# Designing a minibinder against MocE

The binder covers a patch of the bacterial protein MocE where strands, loops and a little helix meet. Acidic side chains lie there beside hydrophobic ones and exposed backbone.

Target sequence: MSSNWVEVCAAEEIDEEDVVRFDHEGRTFAVYRSPDDEYFATDGLCTHEQIHLADGLVMGDIIECPKHNGRFNYKTGQARGAPVCVNLRTYPVKVEAGSVFIGLS

Starting binder, 89 residues: QSRNFPIDEAILNAESELEFMRAAFKQARYMLKQRASNEDIIAFAKALKKIRPEMREVIRDLAEVMISNDLEALEQLEEDILEELARRQ

A model of the two together, with the target as the first chain:
């Protein structure tokens, strides 16, 4: 079964320990580069509010929502306690020929 | 883009890690005394990381202390970091 791989951006366009917004066909995503140069993706909106996680701060393996101190592990999608309690959906990511791709189905 | 707290020129013009962090802590204290929001603090931290990405771990510690809104913790972190940076010169 083949994945629907969509190109996000050049891998170098995402700084280490940072996050970018990616919009595709009416959906929005957050795409992360870890301190160890691994790439991850989640839904773009925080599950607590309609706030985009790309406006937040990456700290290690955590993305902190810009509002209400909501924290998620962006590698697993796990909500890290109150006030957030609903996990983020995650998506497969690959890097090929210097570009980041997100796997959508 | 925090509308209320543009990066101080002392940070932009810093020629060393010590100068950079000295200026960053000065602006951090000002921001907390002015009741900067978490959004402002996050924008500040992101801008610092863009200027000196090699200092991302220290900037992360700074951001966490700022978000906790604890001026005493900020002063303690400042002392620890500036002493360490001065030692490495």
């Amino acid at each position: 079964m083949s994945s629907n791989w969509v190109e996000v951006c050049a891998a170098e366009e995402i700084d280490e320990e940072d996050v970018v917004r990616f919009d595709h066909e009416g959906r929005t995503f957050a795409v992360y580069r870890s301190p160890d140069d691994e790439y991850f993706a989640t839904d773009g909106l925080c599950t607590h509010e309609q706030i985009h996680l790309a406006d937040g701060l990456v700290m290690g393996d955590i993305i902190e929502c810009p509002k209400h101190n909501g924290r998620f592990n962006y590698k697993t999608g796990q909500a890290r306690g109150a006030p957030v309690c609903v996990n983020l959906r995650t998506y497969p990511v690959k890097v090929e020929a210097g570009s980041v791709f997100i796997g959508l189905s | 883009q925090s509308r209320n707290f543009p990066i101080d020129e002392a940070i932009l013009n810093a020629e060393s890690e010590l100068e950079f962090m000295r200026a960053a802590f000065k602006q951090a204290r000002y921001m907390l005394k002015q009741r900067a929001s978490n959004e402002d603090i996050i924008a500040f931290a992101k801008a610092l990381k863009k200027i000196r990405p090699e200092m991302r771990e220290v900037i992360r510690d700074l951001a966490e202390v700022m978000i906790s809104n604890d001026l005493e913790a900020l002063e303690q972190l400042e002392e620890d970091i500036l002493e360490e940076l001065a030692r490495r010169q």

The binder's helix 3 rests against target G56, L57 and P66, while helix 4 reaches target E16, E17 and M59. All structures and outcomes here are computed predictions, and no binding has been measured. Each mutant is compared with its parent, the best design so far. Edited positions always belong to the binder.

## 1. I42A and R60S

I42 rests against target G56, L57 and P66, while R60 forms a salt bridge with target E17 and leans on M59. The edits likely make a looser binder than the parent. No reliable pose emerges, so new contacts cannot be read. Shortening both side chains plausibly gives up hydrophobic contact and a charge pair.

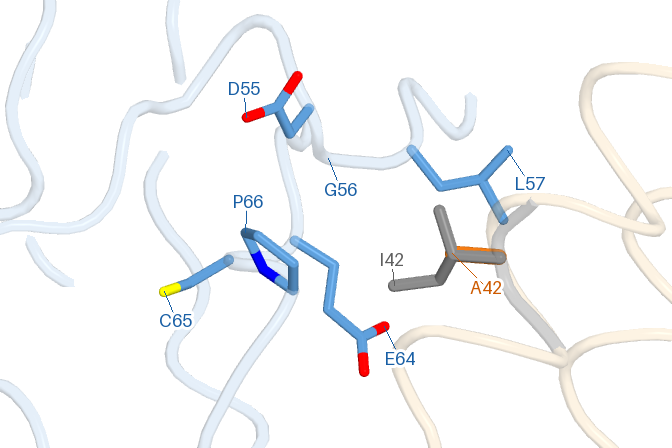
I42A laid onto the parent's pose near target G56, L57 and P66, with the old side chain gray, the new one orange and target residues blue. These views use one predicted model apiece and draw its polar contacts as dashes; the discussion ignores those that don't recur across predictions.

## 2. K46Y, R60F and A63R

K46 hydrogen-bonds to the backbone of target A54 and G56, R60 pairs with target E17, and A63 grazes target L57. The predicted effect on affinity is detrimental. The binder's placement becomes uncertain. Aromatic rings may be poor substitutes for flexible cations on this acidic surface, though A63R could also contribute.

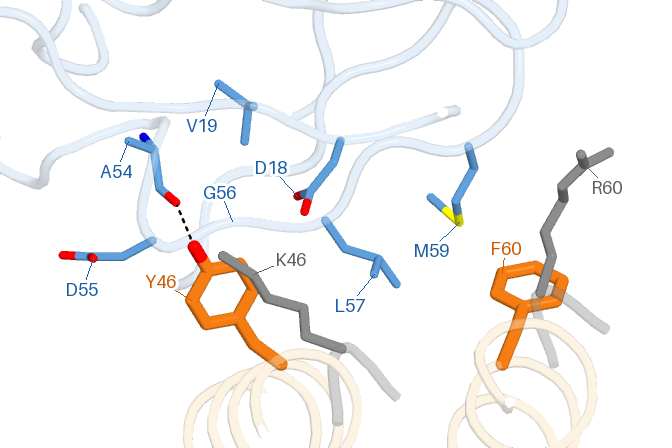
K46Y and R60F with target D18, A54, G56 and M59.

## 3. K46V and E64L

K46 donates hydrogen bonds to the target backbone, and binder E64 only brushes target M59. This mutant is expected to stick less well than the parent. Its pose is unresolved. Valine's side chain cannot donate hydrogen bonds, which is one possible cost.

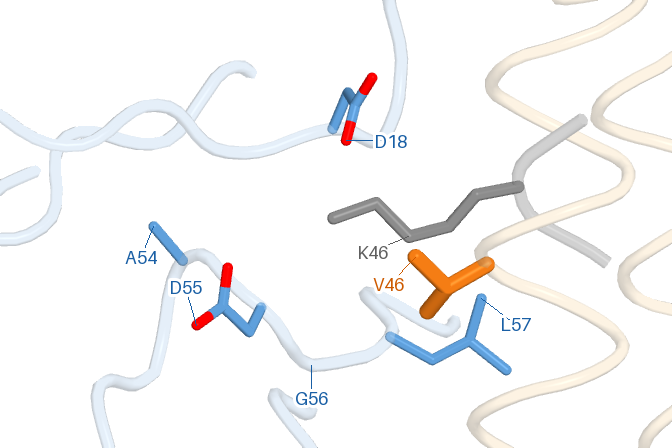
K46V with target D18, A54 and G56.

## 4. I42Y and R56E

I42 covers target G56, L57 and P66, and binder R56 forms salt bridges with target E16 and E17. The predicted verdict is a loss. No dependable complex appears. Glutamate at 56 would face like charges, and tyrosine may be too bulky at 42.

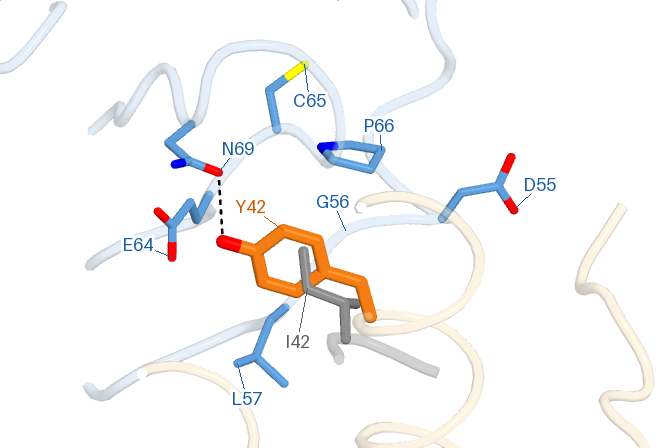
I42Y with target G56, L57 and P66.

## 5. I42L and A45Y

I42 and A45 both touch target L57. Together the edits make predicted binding weaker. With no trustworthy pose, we can only suspect that tyrosine crowds L57 or that leucine's different branching fits poorly.

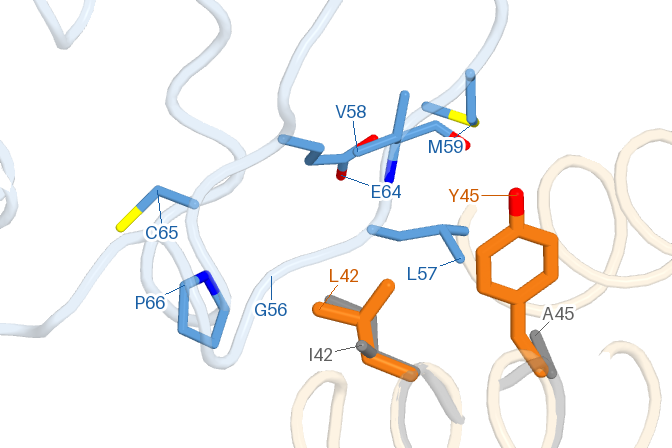
I42L and A45Y laid onto the parent's pose near target L57, M59 and P66.

## 6. I42L and E64L

I42 lies over target L57 and its neighbors, while binder E64 skims target M59. The result is likely a looser binder. Placement is again uncertain, and the contacts do not explain why, since both new residues could in principle suit hydrophobic neighbors.

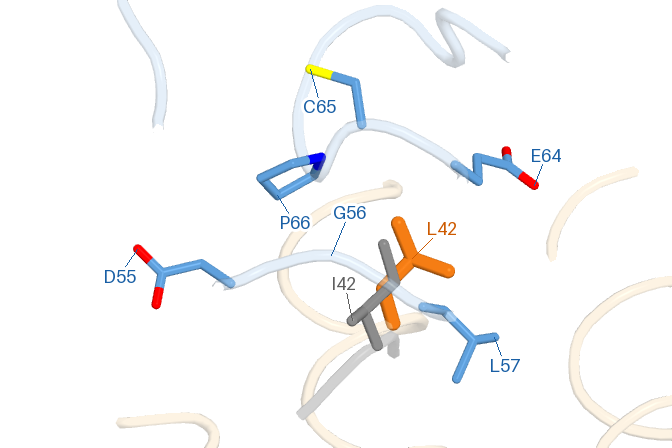
I42L with target G56, L57 and P66.

## 7. I42R, K50M and R60Q

I42 meets target G56, L57 and P66, K50 grazes target D15, and R60 pairs with target E17. The expected effect on affinity is unfavorable. The mutant has no well-defined pose. It probably puts a charge on a nonpolar spot while removing two cations near acids.

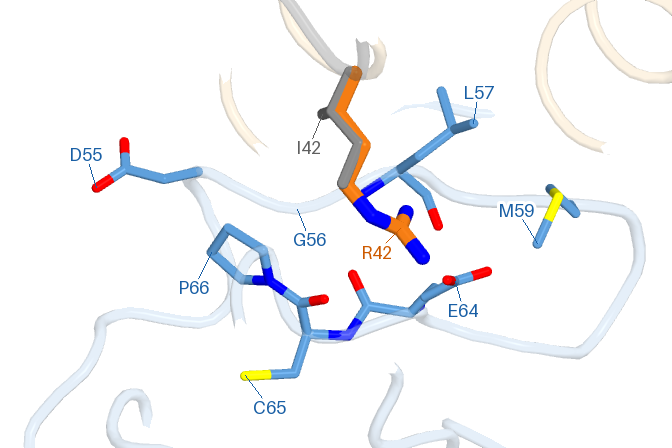
I42R laid onto the parent's pose near target G56, L57 and P66.

## 8. N38F and K49R

N38 makes only glancing contact with target P66 and N69, and K49 hydrogen-bonds to the backbone of target E17. The mutant is predicted to stick better, and it becomes the parent.

F38 now lies against target E64, P66, K67 and N69. R49 keeps the backbone bond, adds another to target V58, touches L57 and forms a salt bridge with E17. Binder K46 also gains a salt bridge with target D18. The ring probably buries more surface, while arginine's broad guanidinium group serves several acceptors at once. The two contributions cannot be separated.

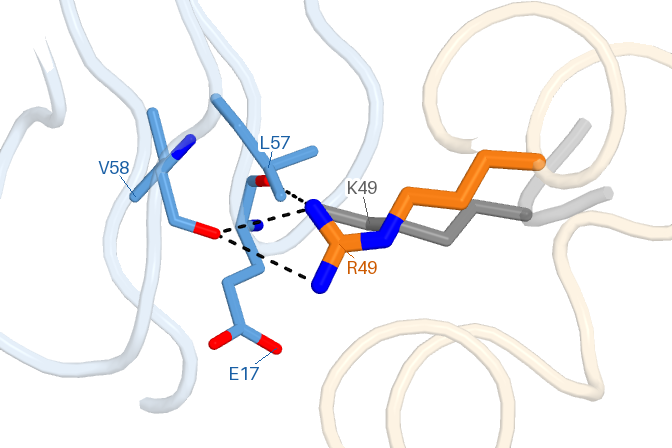
K49R with target E17, L57 and V58.

## 9. A45D and E64L

A45 touches target L57, and binder E64 now rests on target M59. The computed verdict is a large loss. No credible pose remains. Burying aspartate against leucine would be costly, although E64L may share the blame.

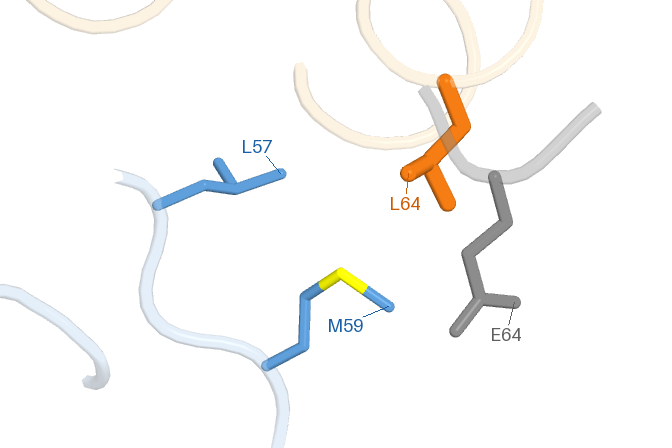
E64L with target L57 and M59.

## 10. K46L and R56Y

K46 pairs with target D18 and bonds to the A54 and G56 backbone, while binder R56 pairs with target E16 and E17. These edits make predicted binding much weaker. The binder cannot be placed reliably, plausibly because neither replacement can form salt bridges with those acids.

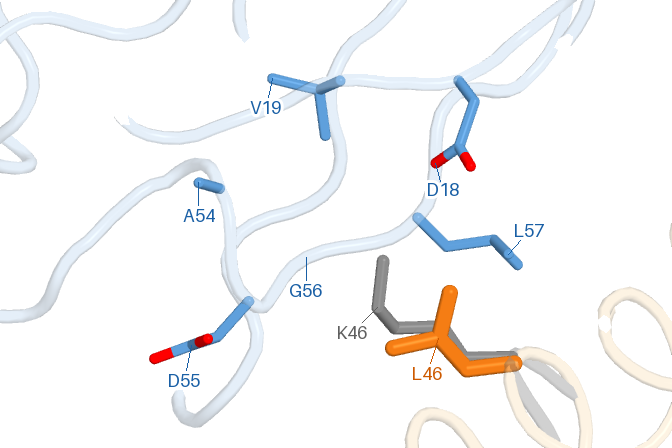
K46L laid onto the parent's pose near target D18, A54 and G56.

## 11. F38W and R49Y

F38 sits against target E64, P66, K67 and N69, and R49 engages target E17, L57 and V58. This is likely a far looser binder. Its pose is in doubt. Tyrosine cannot reproduce arginine's charge and multiple hydrogen bonds, and tryptophan may be oversized at 38.

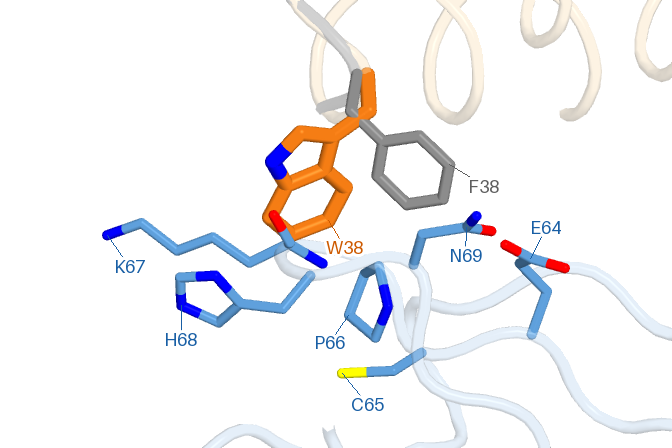
F38W laid onto the parent's pose near target E64, P66, K67 and N69.

## 12. I42V and A45I

I42 spans target G56, L57 and P66, while A45 touches only L57. The predicted effect on affinity is strongly beneficial, and both edits carry forward.

V42 and I45 each contact target L57. Binder F38 trades target N69 for G56, binder E64 gains a salt bridge with target R71, and K46 loses its bond to target A54. Trimming one side chain while enlarging another a helical turn away may seat the helix better around L57. Neither edit is tested alone.

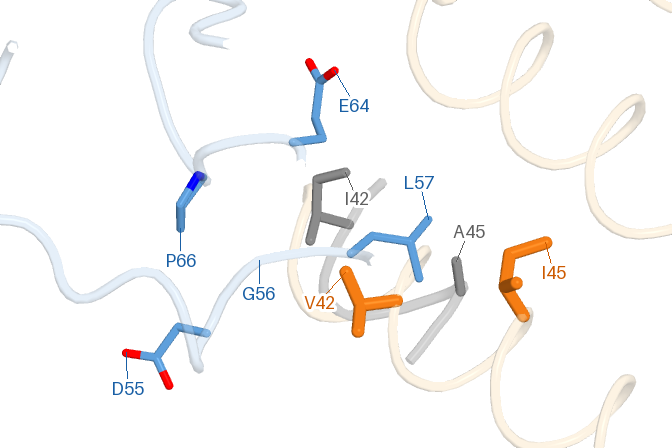
I42V and A45I with target G56, L57 and P66.

## 13. K46R, I67V and L77A

K46 pairs with target D18, binder I67 touches target M59 and E64, and L77 in helix 5 has no lasting target contact. The mutant is expected to stick better and becomes the new parent.

R46 and V67 keep the same partners, and A77 still has none. Binder F38 now reaches target L57, and A63 settles against target M59. A subtly closer fit is possible, but the contacts do not show which edit helps.

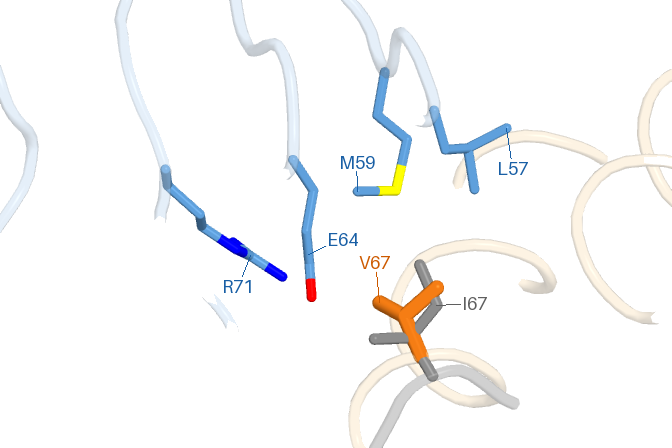
I67V with target L57, M59, E64 and R71.

## 14. V42Y and A63G

V42 touches target L57, and A63 touches target M59. The predicted verdict is a heavy loss. Y42 reaches target G56, L57 and P66, but binder F38 loses target G56, L57 and E64, suggesting that the rings compete for space. R46 gains backbone bonds, evidently without compensating. G63 hardly reaches M59, and glycine may also destabilize the helix.

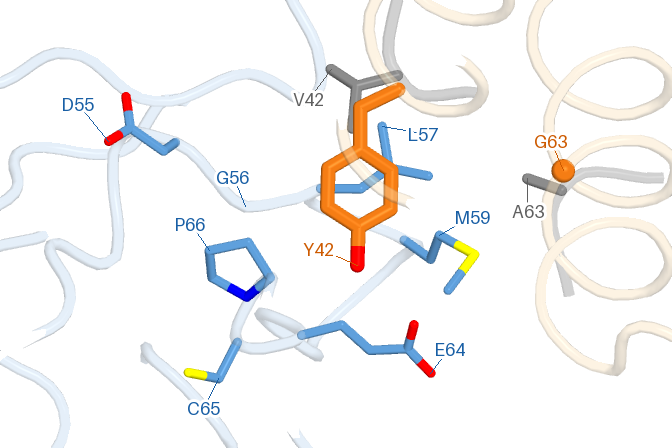
V42Y and A63G with target G56, L57, M59 and P66.

## 15. R49Y and E64L

R49 binds the side chain of target E17 and the backbone of E17 and V58. Binder E64 touches target M59 and pairs with R71. The edits make modelled binding much weaker. Y49 still touches E17 and L64 still touches M59, but their predecessors' hydrogen bonds and salt bridges vanish, and F38 leaves target L57. Packing alone seems unable to replace those polar links.

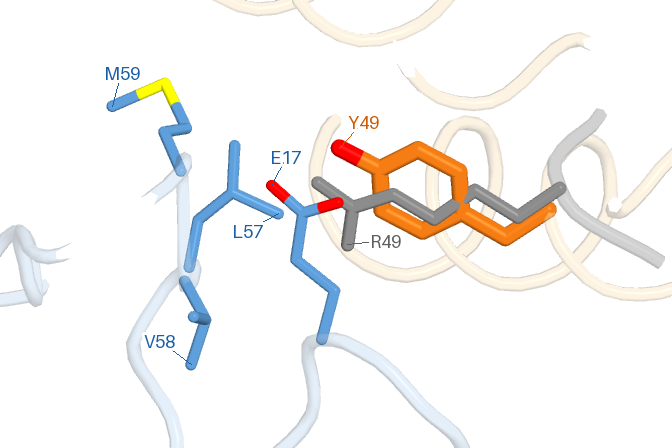
R49Y with target E17, L57, V58 and M59.

## 16. F38Y, R60E and V67A

F38 contacts target G56, L57, E64 and P66, R60 pairs with target E17, and V67 touches target M59 and E64. The mutant is likely a much looser binder.

Y38 adds hydrogen bonds to target L57 and E64, and E60 bonds to the backbone of target G60. However, E60 sits close to the like-charged E17, binder R56 loses its salt bridge with E17, and A67 makes only faint contacts. Repulsion and lost packing probably outweigh the new bonds.

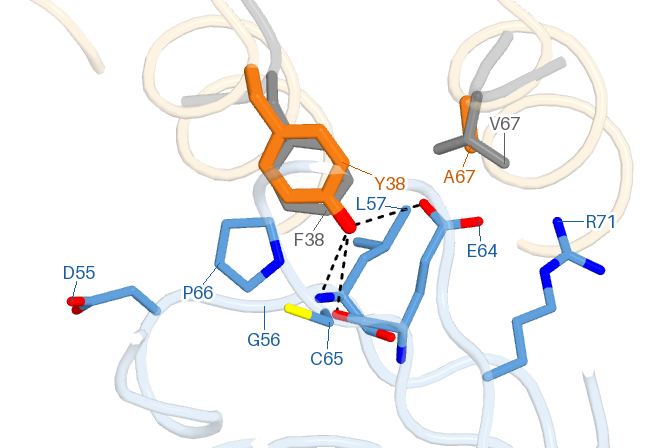
F38Y and V67A with target L57, E64, P66 and R71.

## 17. R49D and R60E

Both arginines form salt bridges with target E17. The expected effect on affinity is strongly detrimental. No convincing pose is found, probably because two attractions to E17 become repulsions.

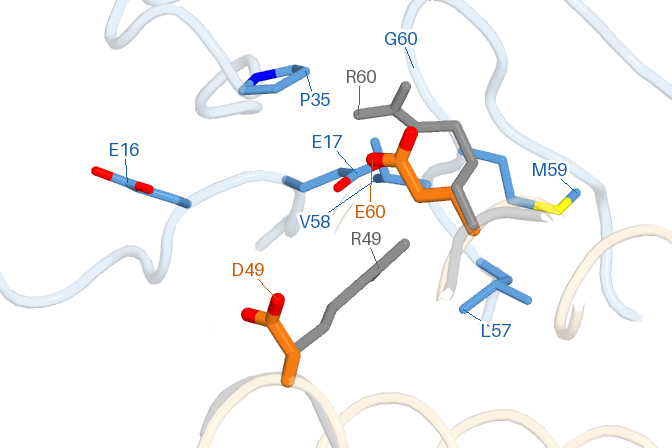
R49D and R60E laid onto the parent's pose near target E17, V58 and M59.

## The best design

Mutant 13 is the best overall, carrying N38F, I42V, A45I, K46R, K49R, I67V and L77A. It is predicted to bind far better than the start, with a confidently modelled interface.

Final sequence: QSRNFPIDEAILNAESELEFMRAAFKQARYMLKQRASFEDIVAFIRALRKIRPEMREVIRDLAEVMVSNDLEALEQAEEDILEELARRQ

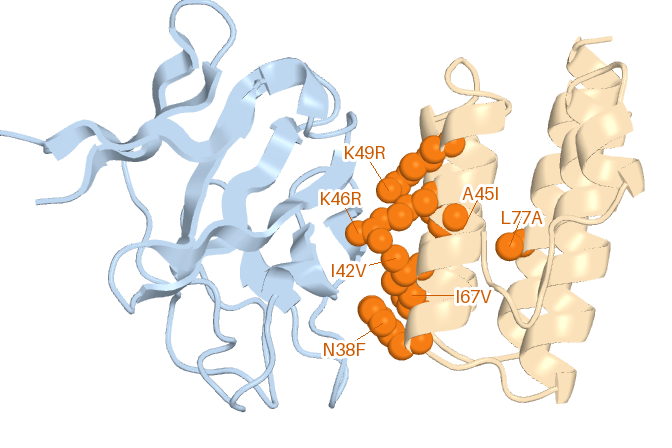
The final complex, with the target pale blue, the binder pale orange and side chains that differ from the start as orange spheres.

## What MocE wants from a binder

Because edits come in groups, individual preferences remain inferences. The predictions favor a fitted hydrophobic center. Binder V42 and I45 meet target L57, phenylalanine at 38 extends coverage to target P66, and A63 and V67 cover target M59.

Around that center, they favor long cations. Binder R46 pairs with target D18, R56 with E16 and E17, and R49 and R60 with E17, while R49 also binds the target backbone. Glutamate at binder position 64 complements target R71.

The predictions argue against acidic or uncharged replacements for these cations, leucine at 64, tyrosine at 42 or 45, charge at either of those two positions, and trimming 63 or 67 to glycine or alanine. They favor side chains that match the target's charge pattern and leave room for their neighbors.